The site on small ribosomal subunit protein bS6 from Spirochaetota posed a mixed chemical problem. Its strands exposed isoleucine, leucine and valine side chains among acidic and basic ones, with a tyrosine-bearing loop alongside, so a binder had to cover a greasy surface while accommodating charges of both signs. All structures and binding changes described here were computational predictions, not experimental observations.

Target sequence: MENTYEIIIIFNKKEELFKKNLEEIKKYLEKIQAHIVSEDDMGIKELAYEVKNNRDGHYYLINFTVSSLKIIELNNMIRLNEEIIRHLVVKN

Starting minibinder, 80 residues: NKLEELLKSKKFTDSEKEIIKKTGKGLPKLSAKTFVKFLKEKLAEQPPSKAAAELIEILEKDKDSDKQKDAIQEVAKEIQ

Folding the sequences together gives this model.
């Protein structure tokens, strides 16, 4: 059964890392047969405190549907990427 | 209500005020569930003050995420 999820991702502000890692996440979403409902490039914002030597991050929001069985592996894929500052997946 | 009273009490640490401010002003496009969960996780990353612990507890018990997001956004506009 498919559910709707929202993910907020904070990428490195460096454009090369942002583009590379966003592409990797979107390829992974396609691999797990997720369907993107909407995307919002929220831009570069200051962090409340320094994380992984970054004072800013590039915030990106994706709403998508996917089988609930795939959410743990999605979370793990993102956690293993040390270039991604933070992410949070929430079921809607 | 208890949430509004706590948020207006101004008993948060400077780092907690920054977390509330950056979340409330910076992330308006998040759904209410994601907004509240993001805030709770950020506040819990460091040992919270008494005020932050109480805020986290209120957010856990009350499931009206839309009202919670609205209250937090309103207070965030007034934080120094």
């Amino acid at each position: 059964m498919e559910n709707t999820y929202e993910i907020i991702i904070i990428f490195n502000k460096k454009e090369e890392l942002f583009k590379k890692n966003l592409e990797e996440i979107k390829k992974y979403l396609e691999k797990i047969q997720a369907h993107i409902v909407s995307e919002d490039d929220m831009g570069i914002k200051e962090l409340a405190y320094e994380v992984k030597n970054n004072r800013d991050g590039h915030y990106y929001l994706i709403n998508f549907t996917v089988s609930s069985l795939k959410i743990i592996e999605l979370n793990n894929m993102i956690r293993l990427n040390e270039e991604i500052i933070r992410h949070l997946v929430v079921k809607n | 209500n208890k949430l509004e009273e706590l948020l207006k009490s101004k008993k948060f640490t400077d780092s907690e005020k920054e977390i509330i401010k950056k979340t409330g002003k910076g992330l308006p496009k998040l759904s209410a569930k994601t907004f509240v969960k993001f805030l709770k996780e950020k506040l819990a990353e460091q040992p919270p003050s008494k005020a932050a612990a109480e805020l986290i507890e209120i957010l856990e018990k009350d499931k009206d995420s839309d009202k919670q997001k609205d209250a937090i956004q309103e207070v965030a506009k007034e934080i120094q």

Each variant was made from the incumbent, meaning the best design up to that point, and compared with it. Edits always refer to the binder.

## Variant 1: positions 29 and 33

The edit p.Lys29Asn replaced a loop lysine salt-bridged to target Asp40, and p.Lys33Leu replaced a helix 3 lysine hydrogen-bonded to the backbone of target Lys91. With both in place, the modelled binder appeared to underperform the incumbent.

Binder Asn29 hydrogen-bonded to target Asp40 and binder Leu33 rested against target Val90, while binder Ile19 lost touch with target Ala48. Giving up the charge pair was a plausible cost, though the edits were not separated.

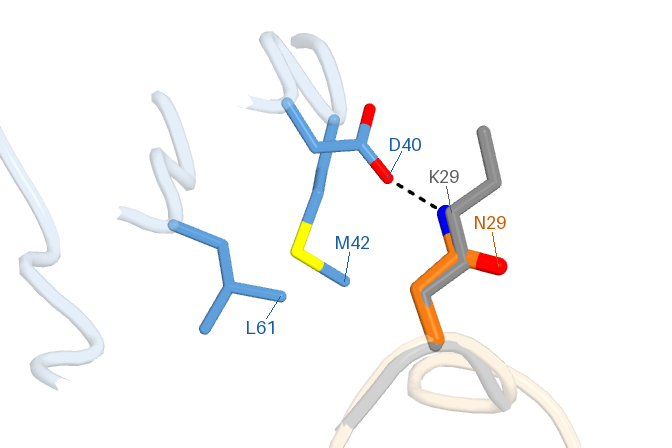
The p.Lys29Asn edit, with the old side chain gray, the new one orange, and target Asp40, Met42 and Leu61 blue. Only one of the repeated predictions is pictured each time, with dashes for its possible hydrogen bonds; the text goes by what most predictions agree on, which may be fewer bonds.

## Variant 2: positions 29 and 37

Here p.Lys29Asn, at the salt bridge to target Asp40, came with p.Lys37Trp, at a helix 3 lysine lying against target Leu88. This binder was expected to bind far less avidly than the incumbent.

No reliable complex emerged. Since the asparagine had also been present in the previous, milder loss, suspicion fell on the bulky tryptophan, although it was never tested alone.

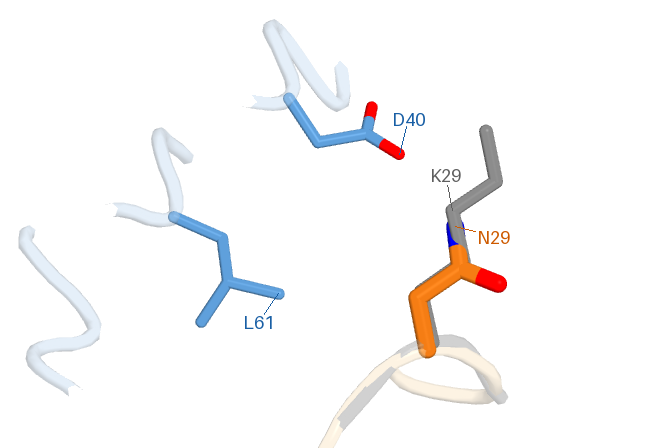
The p.Lys29Asn edit near target Asp40 and Leu61, laid onto the incumbent's pose.

## Variant 3: position 37

On its own, p.Lys37Leu changed the lysine that leaned on target Leu88. The predicted consequence for complex formation was negligible, and the starting design stayed.

The leucine settled against target Val90, as did binder Lys33. Lysine has a long hydrocarbon stem, and at position 37 that stem probably mattered more than the charge, allowing leucine to stand in.

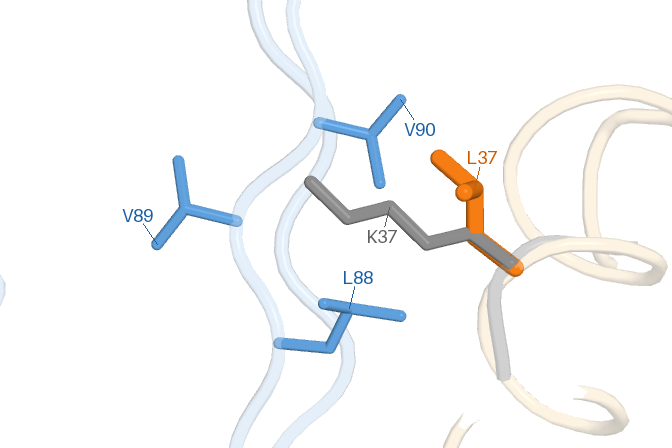
The p.Lys37Leu edit beside target Leu88, Val89 and Val90.

## Variant 4: positions 26, 30 and 37

This variant combined p.Gly26Pro, at a backbone hydrogen bond to target Lys45, p.Leu30Lys, at a loop contact with target Ile8 and Leu61, and p.Lys37Glu, next to target Leu88. Following these edits, the binder was predicted to bind far less tightly.

It could not be placed with confidence. Proline restricts the backbone, lysine is costly to bury among hydrocarbons, and the glutamate reversed a charge, so any of them could have contributed.

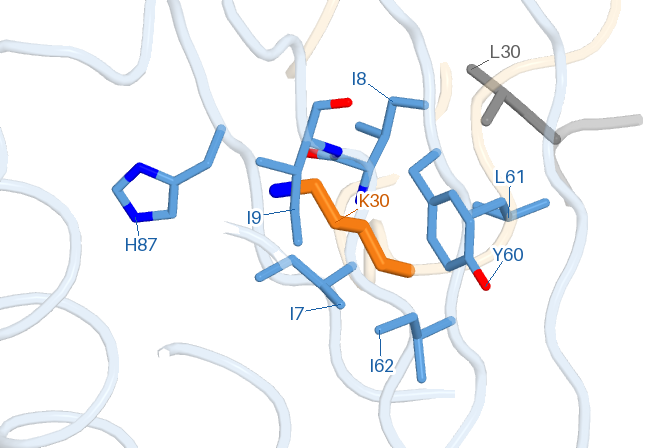
The p.Leu30Lys edit superimposed on the incumbent's pose, with target residues including Ile8 and Leu61.

## Variant 5: position 29

The single edit p.Lys29Leu put a hydrocarbon in place of the lysine paired with target Asp40. Modelled with the target, the variant was seemingly a much weaker binder.

Its binding geometry was uncertain. Leucine can offer a carboxylate neither charge nor a hydrogen bond, which suggested that this position needed a polar partner for the acid.

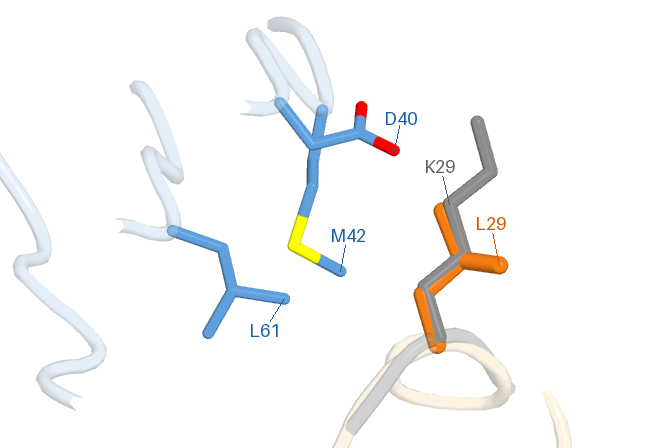
The p.Lys29Leu edit laid onto the incumbent's pose near target Asp40, Met42 and Leu61.

## Variant 6: positions 29 and 33

The edits p.Lys29Thr and p.Lys33Arg changed the partners of target Asp40 and the target Lys91 backbone, respectively. Versus the incumbent, the pair was computed to bind worse.

Threonine hydrogen-bonded to the aspartate, and arginine kept the bond to the backbone. The missing salt bridge was thus the likelier cause, though the arginine could not be cleared.

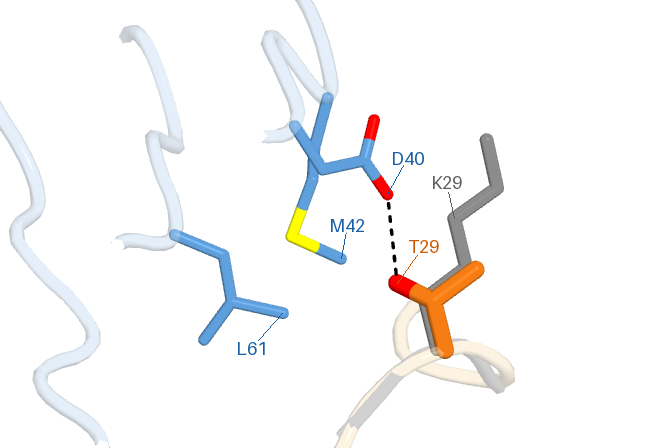
The p.Lys29Thr edit with target Asp40, Met42 and Leu61.

## Variant 7: positions 30 and 34

The edit p.Leu30Val shortened the side chain covering target Ile8 and Leu61, while p.Thr34Lys replaced a helix 3 threonine that hydrogen-bonded to target Glu6 and touched target Val90. With these in place, predicted binding fell far below the incumbent's.

There was no trustworthy pose to inspect. Valine may have lacked the reach, or lysine may have been too long to fit despite the nearby acid.

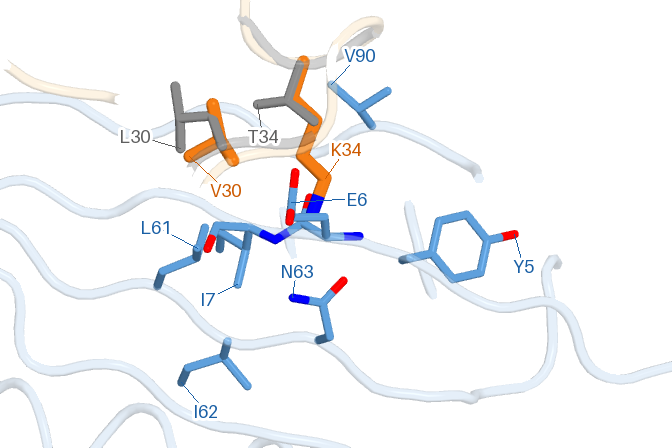
The p.Thr34Lys and p.Leu30Val edits overlaid on the incumbent's pose near target Glu6, Leu61 and Val90.

## Variant 8: position 38

The edit p.Phe38Gln replaced a helix 3 ring that lay across target Ile8, Ile10, Arg86 and Leu88. The resulting binder was expected to bind much less avidly than the incumbent.

No convincing arrangement of the complex was found. The phenylalanine probably served as a hydrophobic anchor, covering neighbouring strands in a way that a flexible, polar amide could not.

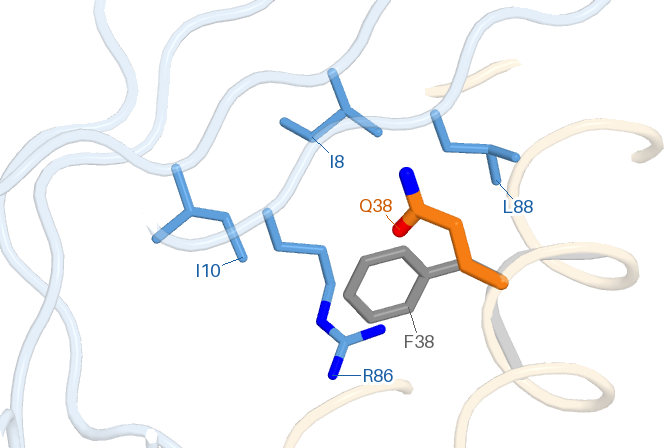
The p.Phe38Gln edit placed on the incumbent's pose among target Ile8, Ile10, Arg86 and Leu88.

## Variant 9: position 33

With p.Lys33Phe, an aromatic ring replaced the lysine that hydrogen-bonded to the backbone of target Lys91. The computed consequence for complex formation was a large loss.

The binder's placement was doubtful, so contacts could not explain it. Leucine had also removed that bond in a variant that suffered less, hinting that the ring's bulk or rigidity was an added problem.

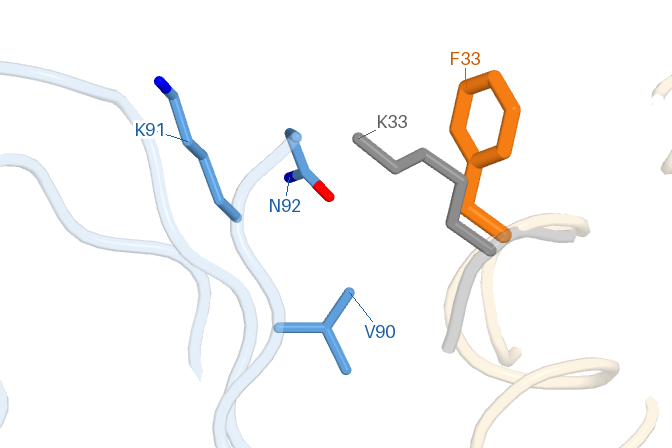
The p.Lys33Phe edit near target Val90, Lys91 and Asn92.

## Variant 10: positions 19 and 41

The edit p.Ile19Val trimmed a helix 2 residue resting on target Ala48 and Tyr49, and p.Glu41Asn neutralized a helix 3 residue that only grazed target Leu88. Following these edits, the binder was predicted to bind more tightly, and it became the incumbent.

Valine kept both loop contacts, asparagine brushed target Arg86 and Leu88, and binder Lys42 lost its hydrogen bond to target Tyr49. These contacts did not explain the gain or show which edit supplied it.

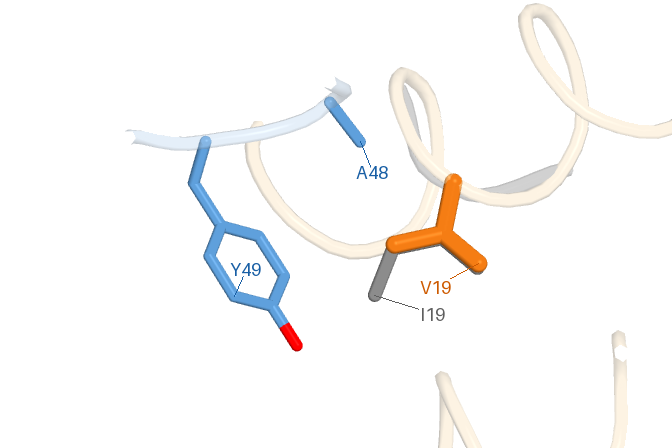
The p.Ile19Val edit against target Ala48 and Tyr49.

## Variant 11: position 42

The edit p.Lys42Gln changed a helix 3 lysine that touched target Tyr49 and Arg86, its positive charge close to the arginine's. Modelled in complex, the variant was seemingly a stronger binder, and the edit was carried forward.

Glutamine stayed against the tyrosine and made a backbone hydrogen bond with it, while binder Leu27 gained contact with target Lys45. Relief of repulsion between like charges was the likely benefit.

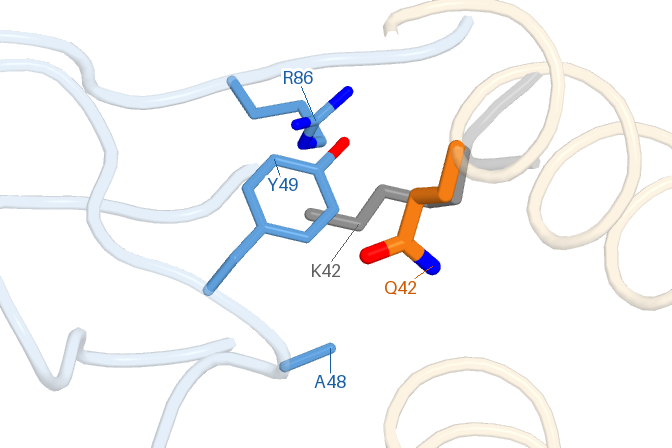
The p.Lys42Gln edit with target Ala48, Tyr49 and Arg86.

## Variant 12: positions 45, 65 and 73

The edit p.Glu45Asp shortened a helix 3 acid that hydrogen-bonded to target Tyr49 and salt-bridged to target Arg86. It came with p.Ser65Thr and p.Gln73Ile, at helix 5 positions lacking steady target contact. Versus the incumbent, the variant was predicted to bind better, and all three edits were kept.

Aspartate preserved both polar interactions and also nestled against the tyrosine, while the helix 5 residues remained off the interface. A snugger fit was plausible, but indirect help from helix 5 could not be excluded.

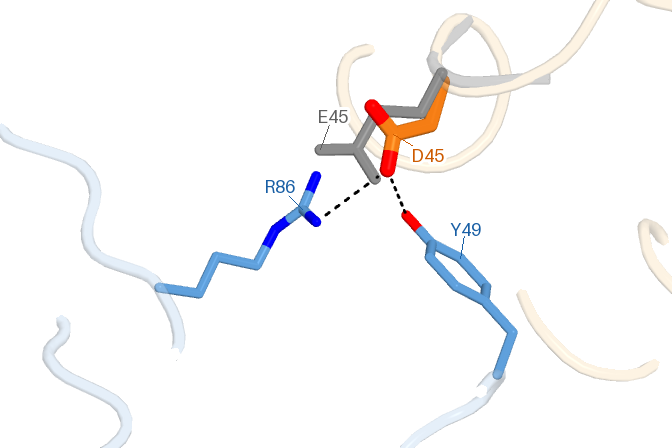
The p.Glu45Asp edit beside target Tyr49 and Arg86.

## Variant 13: position 27

The edit p.Leu27Phe enlarged a loop residue lying against target Lys45 and Tyr59. With it in place, the modelled binder appeared to underperform the incumbent.

The ring kept those neighbours and reached target Ile8 and Met42. Elsewhere, binder Lys33 gained contacts with target Val90 and Lys91, and binder Lys22 traded packing against target Glu46 for a bond to the target Leu47 backbone. However, binder Phe38 lost target Ile10, and binder Lys37 lost target Leu88. The larger ring probably bought its local contacts by shifting the rest of the interface.

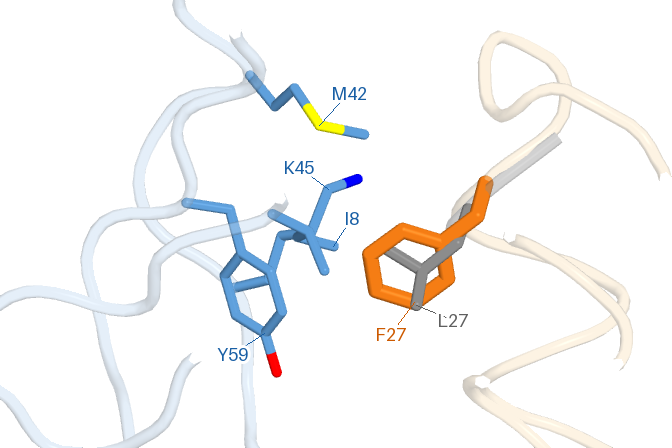
The p.Leu27Phe edit among target Ile8, Met42, Lys45 and Tyr59.

## Variant 14: position 41

The edit p.Asn41Glu restored the original glutamate where asparagine skimmed target Arg86 and Leu88. This binder was expected to bind about as avidly as the incumbent, so asparagine stayed.

Glutamate made the same marginal contacts. That indifference pointed to p.Ile19Val as the useful edit in variant 10, although the background had since changed.

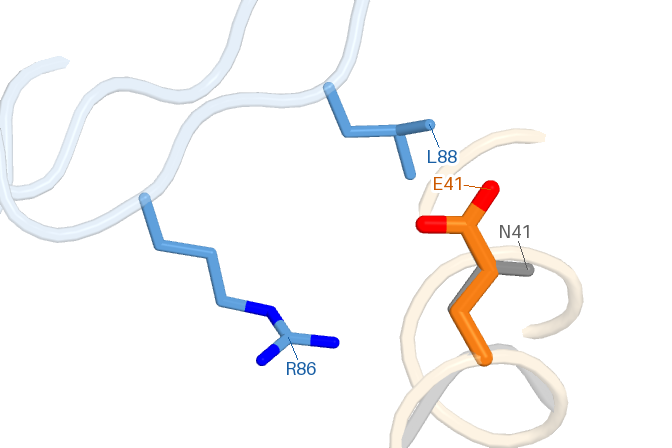
The p.Asn41Glu edit near target Arg86 and Leu88.

## Variant 15: positions 60 and 68

The edits p.Glu60Lys, in helix 4, and p.Gln68Ser, in helix 5, changed residues with no lasting target contact. They made essentially no difference to predicted complex formation and were not retained.

Neither new residue engaged the target. Binder Lys33 picked up contacts with target Val90 and the target Lys91 backbone, apparently without net benefit.

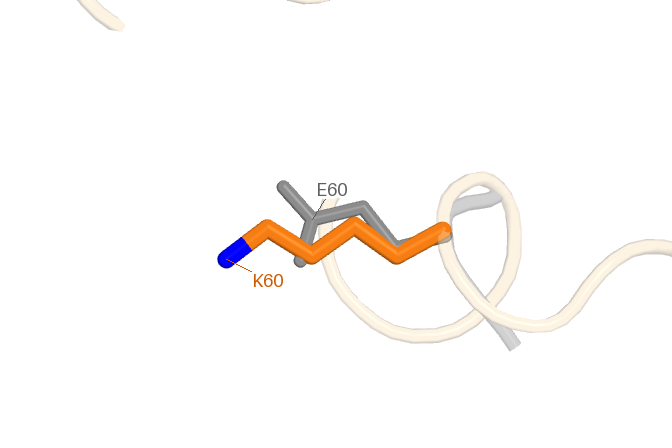
The p.Glu60Lys edit, with no target residue close enough to draw.

## Variant 16: position 1

The edit p.Asn1Ser altered the binder's first residue, which had no stable partner on the target. Following it, the binder was predicted to bind about as tightly as the incumbent, which remained.

Serine found no partner either, presumably leaving the interface undisturbed.

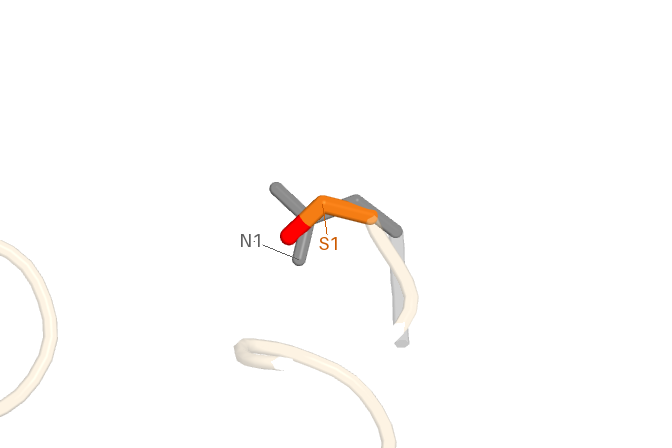
The p.Asn1Ser edit, with no target residue in drawing range.

## Variant 17: positions 34, 42 and 68

This variant joined p.Thr34Ala, at the threonine bonded to target Glu6 and touching target Val90, with p.Gln42Ala, against target Tyr49, and p.Gln68Phe, off the interface. Modelled in complex, it was seemingly a weaker binder than the incumbent.

Binder Ala34 touched both neighbours but lacked the hydrogen bond. Binder Ala42 made a backbone bond to the tyrosine without packing against it, binder Phe68 made no steady contact, and binder Phe38 lost target Arg86. Either truncation could plausibly have caused the loss.

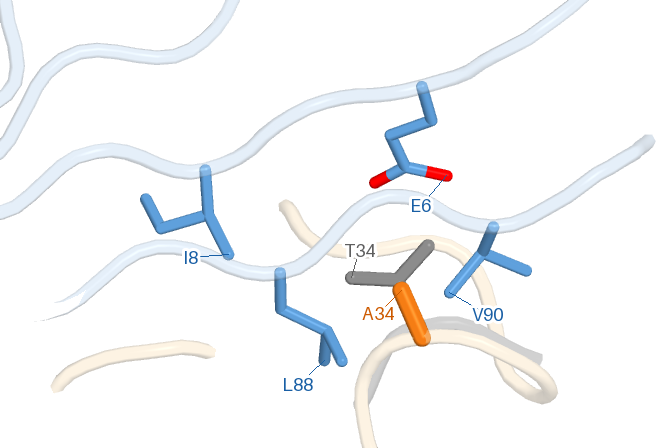
The p.Thr34Ala edit with target Glu6, Ile8, Leu88 and Val90.

## Variant 18: positions 31, 34 and 37

The edit p.Ser31Lys replaced a loop serine that held target Glu6 through backbone and side-chain hydrogen bonds. Alongside it, p.Thr34Phe replaced that acid's other partner, and p.Lys37Ala shortened a residue covering target Leu88 and Val90. Versus the incumbent, the variant was computed to bind far worse.

No dependable pose resulted. Crowding the glutamate while removing its hydroxyl partners was a reasonable explanation, but no single edit could be blamed.

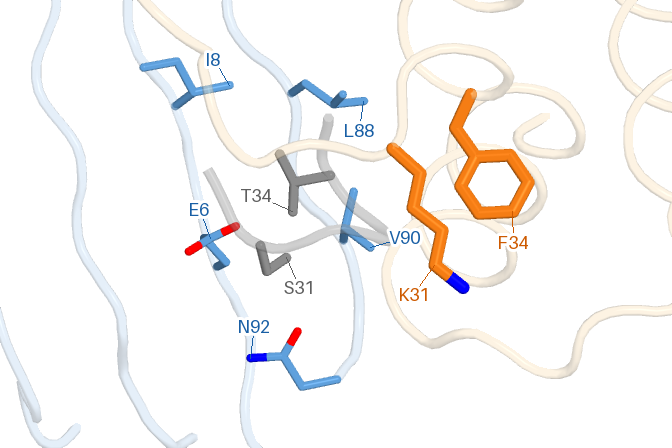
The p.Thr34Phe and p.Ser31Lys edits laid onto the incumbent's pose near target Glu6, Ile8, Leu88 and Val90.

## Variant 19: position 72

The edit p.Ile72Val trimmed a helix 5 residue that made no persistent target contact. With it in place, the modelled binder appeared to match the incumbent, and the edit was dropped.

Valine likewise stayed off the interface, and the fold probably tolerated the small change.

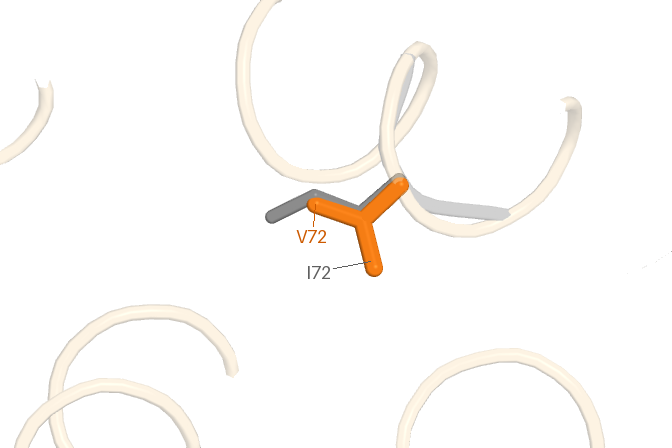
The p.Ile72Val edit, with no target residue near enough to show.

## The final design and what the target favors

The best design was variant 12, carrying p.Ile19Val, p.Glu41Asn, p.Lys42Gln, p.Glu45Asp, p.Ser65Thr and p.Gln73Ile. It was predicted to bind far better than the start, with a confidently modelled interface.

Final sequence: NKLEELLKSKKFTDSEKEVIKKTGKGLPKLSAKTFVKFLKNQLADQPPSKAAAELIEILEKDKDTDKQKDAIIEVAKEIQ

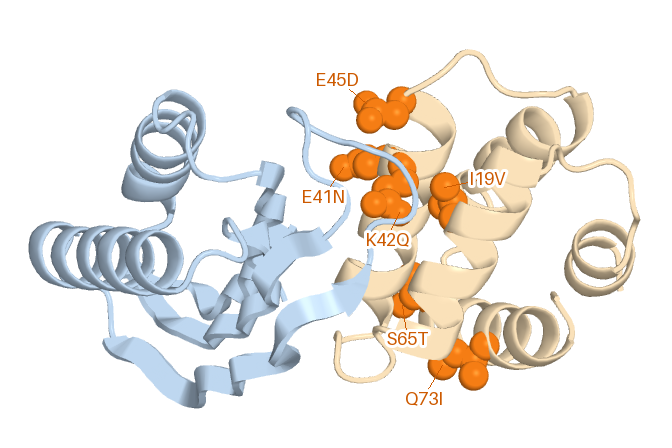
The whole final complex, with the target pale blue, the binder pale orange, and side chains that differ from the start as orange spheres.

The predictions favored a hydrophobic centre, with binder Phe38 over target Ile8, Ile10 and Leu88, and binder Leu30 over target Ile8 and Leu61. Around it they favored matched polar partners: binder Lys29 for target Asp40, and the small hydroxyls of binder Ser31 and Thr34 for target Glu6. The evidence for positions 30, 31 and 34 came only from combined edits, as did that for binder Gly26. The salt bridge from binder Lys22 to target Glu46 was never tested.

The predicted gains clustered around target Tyr49 and Arg86, where the preferred binder had valine at 19, neutral glutamine at 42 and a short acid at 45, with only the glutamine introduced alone. Binder position 37 accepted lysine or leucine, and 41 accepted asparagine or glutamate. The predictions argued against a positive charge beside target Arg86, a hydrocarbon facing target Asp40, a polar replacement for the central ring, and phenylalanine at binder positions 27 or 33.